# Mutating a minibinder against a Lactobacillus LytTR-type domain

Target, an HTH LytTR-type domain-containing protein from Lactobacillus: MLVNQKIDPQAVDLSVTVNTPKIDKSSTTLQDNLSYFVNDQNLIGYQNGRQKVIALYDVISIHTQDKKVICETNQGNYRLKKRLYEIKSILPQRVFIQVSSSEIVNFSCIQEFALTRNGIYQIIFKNGHTTYSSRRYMQKIKKEFLS

Starting binder, 68 residues: HLTIPEMKEEVERFIERAKRRGRPLQDILFEAFFMLRDFTDENPDISFRISPDDDTGEIFVELRRFGQ

Here is the predicted structure of the unmutated complex.
């Protein structure tokens, strides 16, 4: 894949254009990832009674804990006031993958998938935390990623 | 009837072809994951690990028998 920079004196703002011979899963994934990086989408989180704007590139995972929605980042955990379903609907779907009914993960934070002896799938994050997915939930992911 | 080294080689060849075709790392990872799953379904004593590296575009694959 070629990556080029073009100087355009007529440009109003910095922009990214994806040139593709056809629109498919590959080109859509690239555009979603680029939109994530260039539009700087944010979540609103709460910690210690304070509100914080959370950049999506800082997010490791979003999961339910004790009926609350928790956003994990390298700088700490924050409560989100939206339901997990609502958060999934606003996230770039190729960057954030729902791995169970209770957890959405940043794909780039995944270090490893492993099959355990019990037939469940362990997901290890780069920060050493782990979570799990099931055969049934991985099948849902397969349907989403394969056309 | 594939052995562990043969299955690992088959998955690695798939990964390399898919990378040359410019397929997204996520798509390559999940297709390789499902190849490994299908193999371990036929071989219940075998486990696997698959690890993406977003920085290099590499995908590491390991298969081994449980207890080894």
């Amino acid at each position: 894949m070629l990556v080029n920079q073009k100087i355009d004196p007529q440009a109003v703002d910095l922009s990214v254009t994806v040139n593709t011979p056809k629109i498919d899963k590959s080109s859509t994934t690239l555009q979603d990832n680029l939109s994530y990086f260039v539009n700087d989408q944010n979540l609103i989180g709460y910690q210690n009674g304070r509100q914080k704007v959370i950049a999506l590139y800082d997010v490791i995972s979003i999961h339910t804990q004790d009926k609350k929605v928790i956003c994990e980042t390298n700088q700490g955990n924050y409560r989100l006031k939206k339901r997990l379903y609502e958060i999934k609907s606003i996230l770039p779907q190729r960057v954030f993958i729902q791995v169970s009914s209770s957890e959405i993960v940043n794909f780039s934070c995944i270090q490893e998938f492993a099959l355990t002896r019990n037939g469940i799938y362990q997901i290890i994050f780069k920060n050493g935390h782990t979570t799990y997915s099931s055969r049934r939930y991985m099948q849902k992911i397969k349907k989403e990623f394969l056309s | 009837h594939l052995t562990i080294p043969e299955m690992k080689e088959e998955v690695e060849r798939f990964i390399e072809r898919a990378k040359r075709r410019g397929r997204p790392l996520q798509d390559i990872l999940f297709e390789a994951f499902f190849m490994l799953r299908d193999f371990t379904d036929e071989n219940p004593d075998i486990s696997f690990r698959i690890s993406p590296d977003d920085d290099t575009g590499e995908i590491f694959v390991e298969l081994r028998r449980f207890g080894q």

The target site combines a hydrophobic patch (F107, F113, Y121, M138, I141, F145), an exposed strand edge (Q111 to L115) and charged neighbors, including E112, R135 and K142. The starting binder lays its second helix across the patch and pairs its first strand with the strand edge. All mutations are in the binder, and each mutant is compared with the working design, the best so far. Structures and outcomes alike come from computation, with nothing measured at the bench.

## 1. Q26->M and F30->Q

The pair is predicted to be tolerated, with no clear gain or loss. On the binder helix, Q26 donates a hydrogen bond to the backbone of target R94, while F30 sits among six hydrophobic target residues. In the mutant the pose shifts: Q30 takes over the bond, and both new side chains touch target F107. The rearrangement may offset the lost packing. The starting sequence remains the working design.

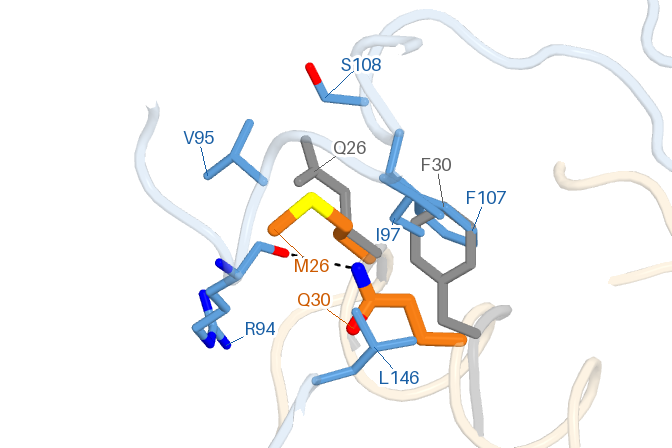
Q26->M and F30->Q near target R94 and F107, with the old binder laid onto the new pose, old side chains gray, new ones orange and target residues blue. Only one of the repeated predictions is pictured each time, with dashes for its possible hydrogen bonds; the description keeps to bonds found in a majority of the models.

## 2. I46->V and S51->T

The modelled interface deteriorates sharply. In the binder strand, S51 hydrogen-bonds to target E112, whereas T51 only grazes it. Shortening I46 removes a marginal contact with target L115. The lost bond may matter, but the two effects cannot be separated.

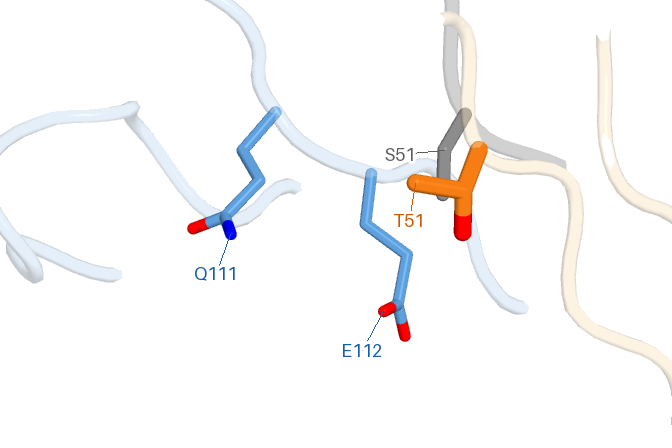
S51->T beside target Q111 and E112.

## 3. F48->L

This mutant is expected to be a weaker binder. Leucine keeps the strand's backbone bond and packing with target L115, but no longer reaches target Y121 as the ring does. Binder L29 and F30 also lose contacts, suggesting that the larger side chain helps seat the helix.

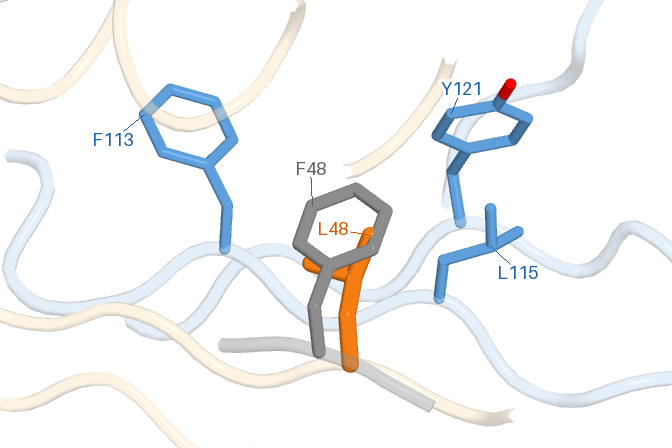
F48->L with target F113, L115 and Y121.

## 4. P24->A and F33->E

Together these are predicted to be severely damaging, and the model cannot place the binder reliably. Loop residue P24 has little contact with the target, while helix residue F33 rests against target F113, Y121 and M138. Burying a carboxylate there would be costly, although losing proline's rigidity could contribute.

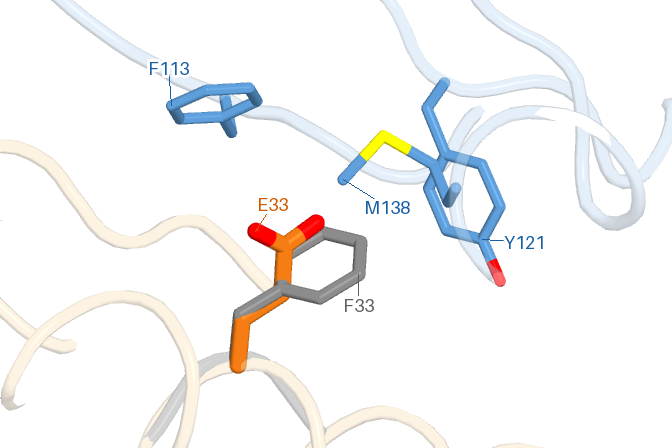
F33->E laid onto the earlier pose, among target F113, Y121 and M138.

## 5. Q26->M

Alone, this mutation is computed to be unfavorable. Methionine still touches target F107, but loses target F145 and cannot replace the amide's bond to the R94 backbone. The comparison suggests that Q30 compensates in mutant 1, perhaps by supplying that bond.

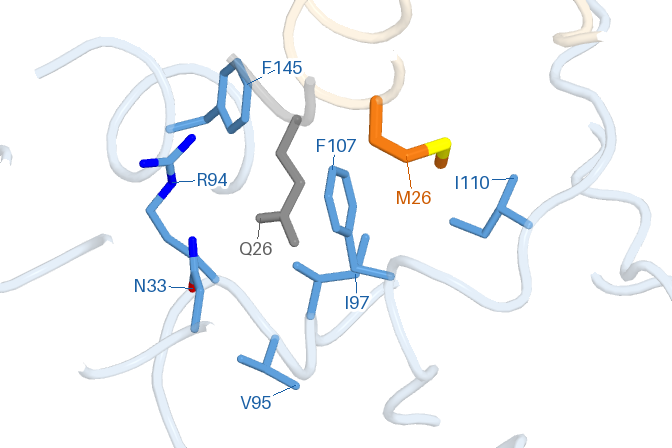
Q26->M near target R94, F107 and F145.

## 6. F30->Y and F66->K

The outcome is computed to be strongly unfavorable, with no dependable binding pose. Tyrosine adds a hydroxyl where F30 meets the hydrophobic patch. Lysine replaces a loop ring lying against target T116 and R117, and could repel the arginine. Either or both may be responsible.

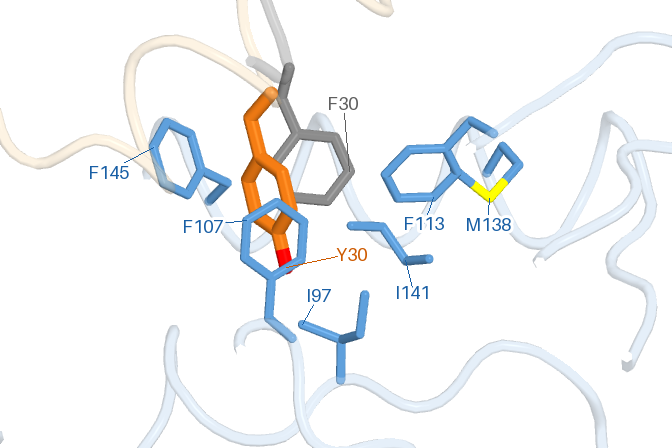
F30->Y with target I97, F107, F113, M138, I141 and F145.

## 7. R37->F and F66->W

The modelled interface improves. Helix residue R37 hydrogen-bonds to target Q139, but holds a positive charge near target R135 and K142. F37 removes that charge and packs against all three, as well as Y121 and M138. W66 keeps the contact with target R117 and loses T116. Elsewhere, binder Q26 now bonds to the backbone of target F107 and I110.

Trading repulsion for packing is a plausible explanation, though neither mutation is tested alone. Both enter the working design.

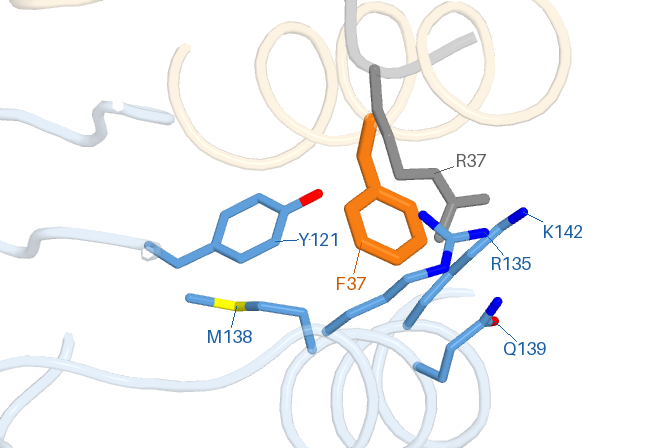
R37->F among target Y121, R135, M138, Q139 and K142.

## 8. F30->R and D54->E

A much weaker binder is expected from this pair. R30 reaches the backbone of target R94 but gives up packing on F113 and I141, and binder Q26 loses both backbone bonds. In the loop, E54 gains a salt bridge to target K126. Any benefit from it may be outweighed by placing a charge at the hydrophobic patch.

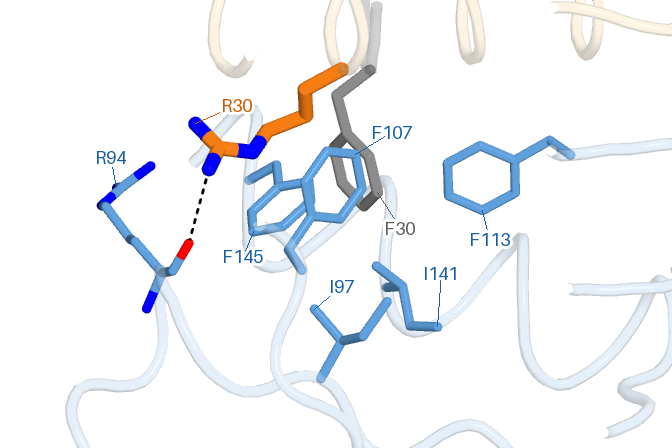
F30->R near target R94, F107, F113, I141 and F145.

## 9. I46->V and R49->E

These mutations are predicted to be damaging. On the binder strand, R49 forms a salt bridge with target E112, and E49 turns this into a meeting of like charges. V46, like isoleucine, only brushes target L115. The charge reversal is the likelier cause, although I46->V also appears in unfavorable mutant 2.

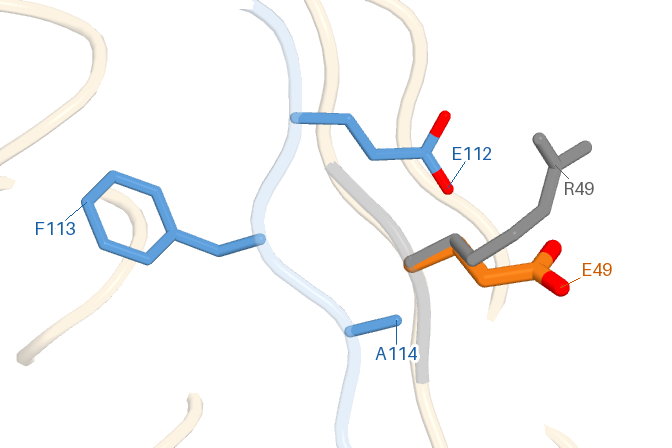
R49->E beside target E112, F113 and A114.

## 10. L29->R

The modelled interface deteriorates markedly. Helix residue L29 packs against target F113. Arginine instead bonds to the backbone of target F107 and I110, the pose shifts, and binder Q26 loses its hold on F107 and S108. The new bonds apparently come at the expense of both Q26 and a hydrophobic contact.

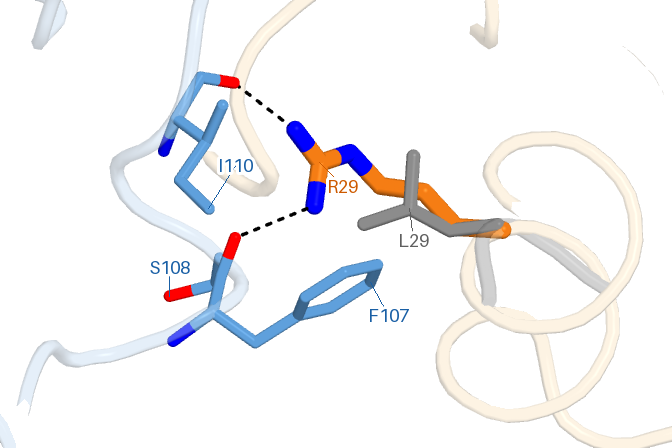
L29->R near target F107, S108 and I110, with the old binder laid onto the new pose.

## 11. D41->N and R49->K

Both substitutions are conservative, and the pair is computed to be unfavorable. Helix residue D41 forms a salt bridge with target R135, which becomes a neutral hydrogen bond with asparagine. K49 touches target E112 but loses the salt bridge and the A114 contact. With two ion pairs gone, neither alone can be blamed.

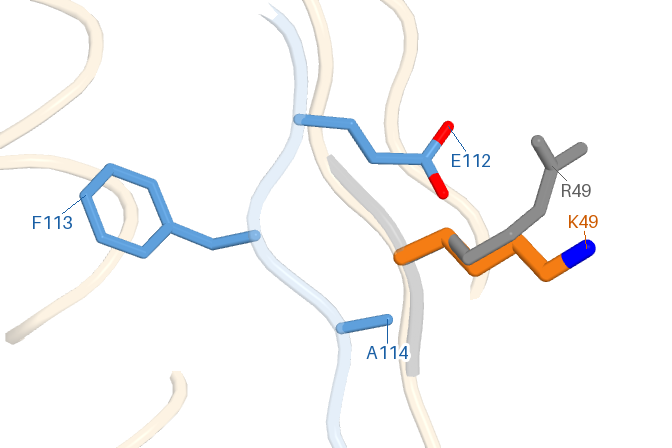
R49->K with target E112, F113 and A114.

## 12. Q26->L and T40->L

This combination is predicted to be highly damaging. L26 touches target F107 but cannot reproduce glutamine's bonds to the F107 and I110 backbone. Further along the helix, L40 packs on target L115 as threonine does. The result fits a need for a hydrogen-bond donor at 26, as in mutant 5, though L40 may share the cost.

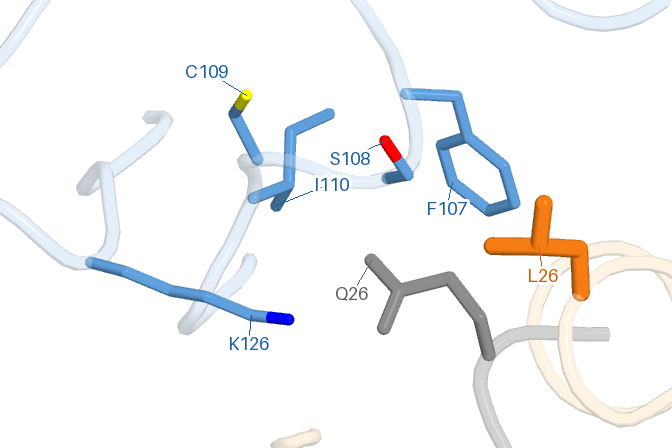
Q26->L near target F107, S108 and I110.

## 13. F48->M and D54->Y

The mutant is expected to bind more weakly. M48 retains the backbone bond to target L115 but loses the packing against it. Y54 touches target K126 and bonds to the I110 backbone, while binder Q26 loses its bonds to F107 and I110. Either change could be at fault, though this is another unfavorable replacement of the F48 ring.

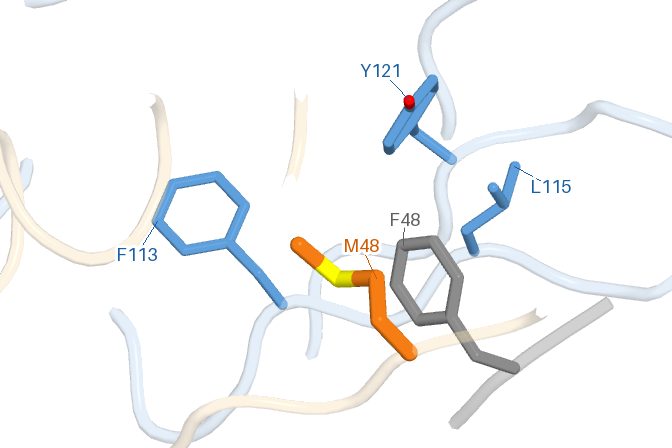
F48->M with target F113, L115 and Y121.

## 14. F33->W

With tryptophan here, the modelled interface deteriorates. The larger ring keeps target F113 and M138 but trades Y121 for F107. Binder F30 loses target F113, and Q26 loses its backbone bonds. The extra bulk seems to disturb neighboring helix contacts.

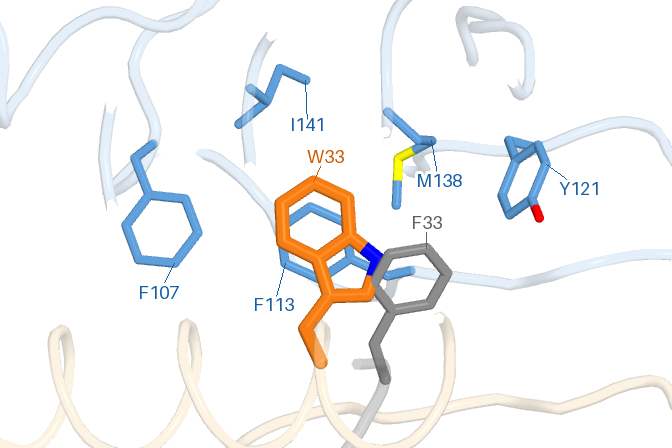
F33->W among target F107, F113, Y121, M138 and I141.

## 15. F30->I

This mutation is predicted to be advantageous and joins the working design. Isoleucine keeps target F107, F113 and F145 while losing I141, and binder T40 loses target L115. The contacts do not explain the gain, but a smaller hydrophobic side chain may fit more comfortably.

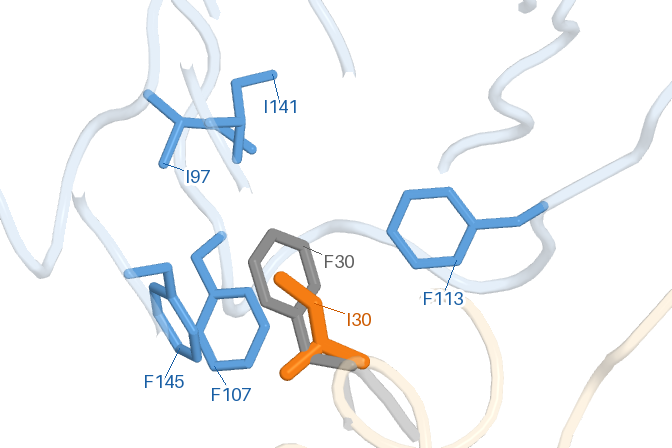
F30->I with target I97, F107, F113, I141 and F145.

## 16. I30->F and F33->V

The pair is computed to be unfavorable. The restored F30 reaches target I97 and I141 but misses F113. V33 keeps only target F113, losing Y121 and M138. Valine probably underfills this space, but undoing the previous gain could itself account for the result.

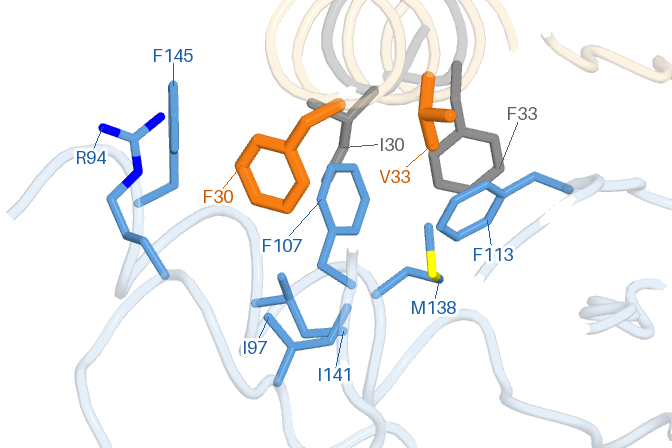
I30->F and F33->V near target F107, F113, M138 and F145.

## 17. I30->M and P52->V

This mutant is expected to be a stronger binder, and both mutations are kept. M30 touches the same three target phenylalanines as isoleucine. V52 makes a backbone-to-backbone bond with target Q111, where P52 already has a backbone bond. Unlike proline, valine has a backbone NH and favors strands, so it may improve the pairing. Binder Q26 and D54 also gain polar contacts with target K126, and L29 reaches target I110. Credit cannot be assigned to either mutation alone.

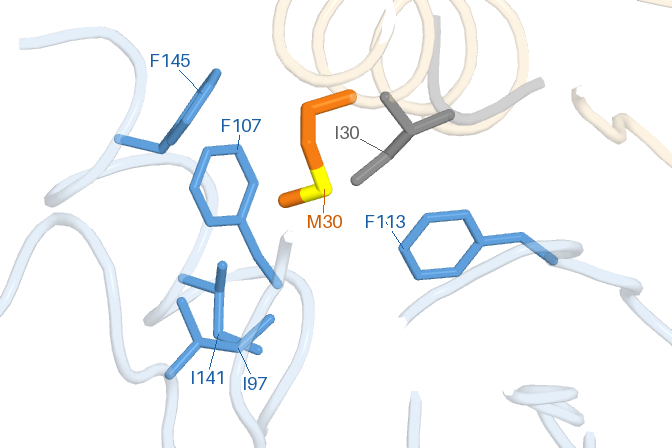
I30->M near target F107, F113 and F145.

## The final design

Mutant 17 is the best overall: HLTIPEMKEEVERFIERAKRRGRPLQDILMEAFFMLFDFTDENPDISFRISVDDDTGEIFVELRRWGQ

It differs from the start by F30->M, R37->F, P52->V and F66->W. Its interface is confidently modelled and predicted to be far better than the starting one.

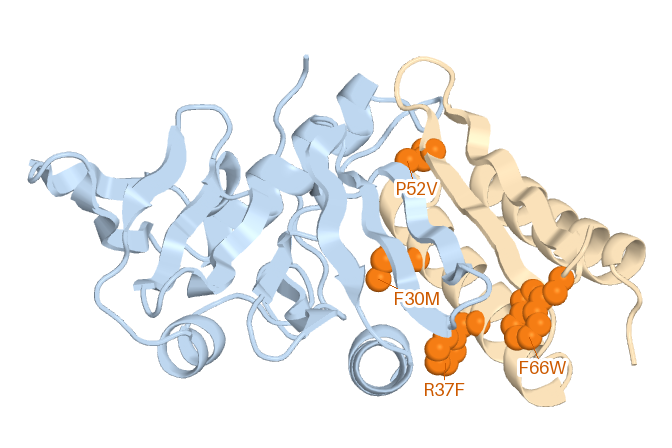
The final complex, with the target pale blue, the binder pale orange and side chains that differ from the start as orange spheres.

## What this target wants

The predictions favor a helix with a hydrophobic face against the target patch. Binder position 29 suits leucine, and 30 suits isoleucine or methionine against target F107, F113 and F145. Phenylalanine is preferred at 33, where tryptophan appears too large. The best designs also have phenylalanines at 34 and 37, both reaching target K142, and tryptophan at 66 beside target R117.

Alongside the helix, the predictions favor a binder strand whose positions 48, 50 and 52 pair with the backbone of target L115, F113 and Q111, with phenylalanine at 48 and valine at 52. Around the rim, they support keeping binder Q26 to donate bonds to the target backbone, D41 opposite target R135, and R49 and S51 beside target E112.

The changes to avoid are charges at 29, 30 or 33, hydrophobic replacements for Q26, loss of the ring at 48, and like charges facing target E112 or R135. Several of these preferences rest on paired mutations, and all remain predictions.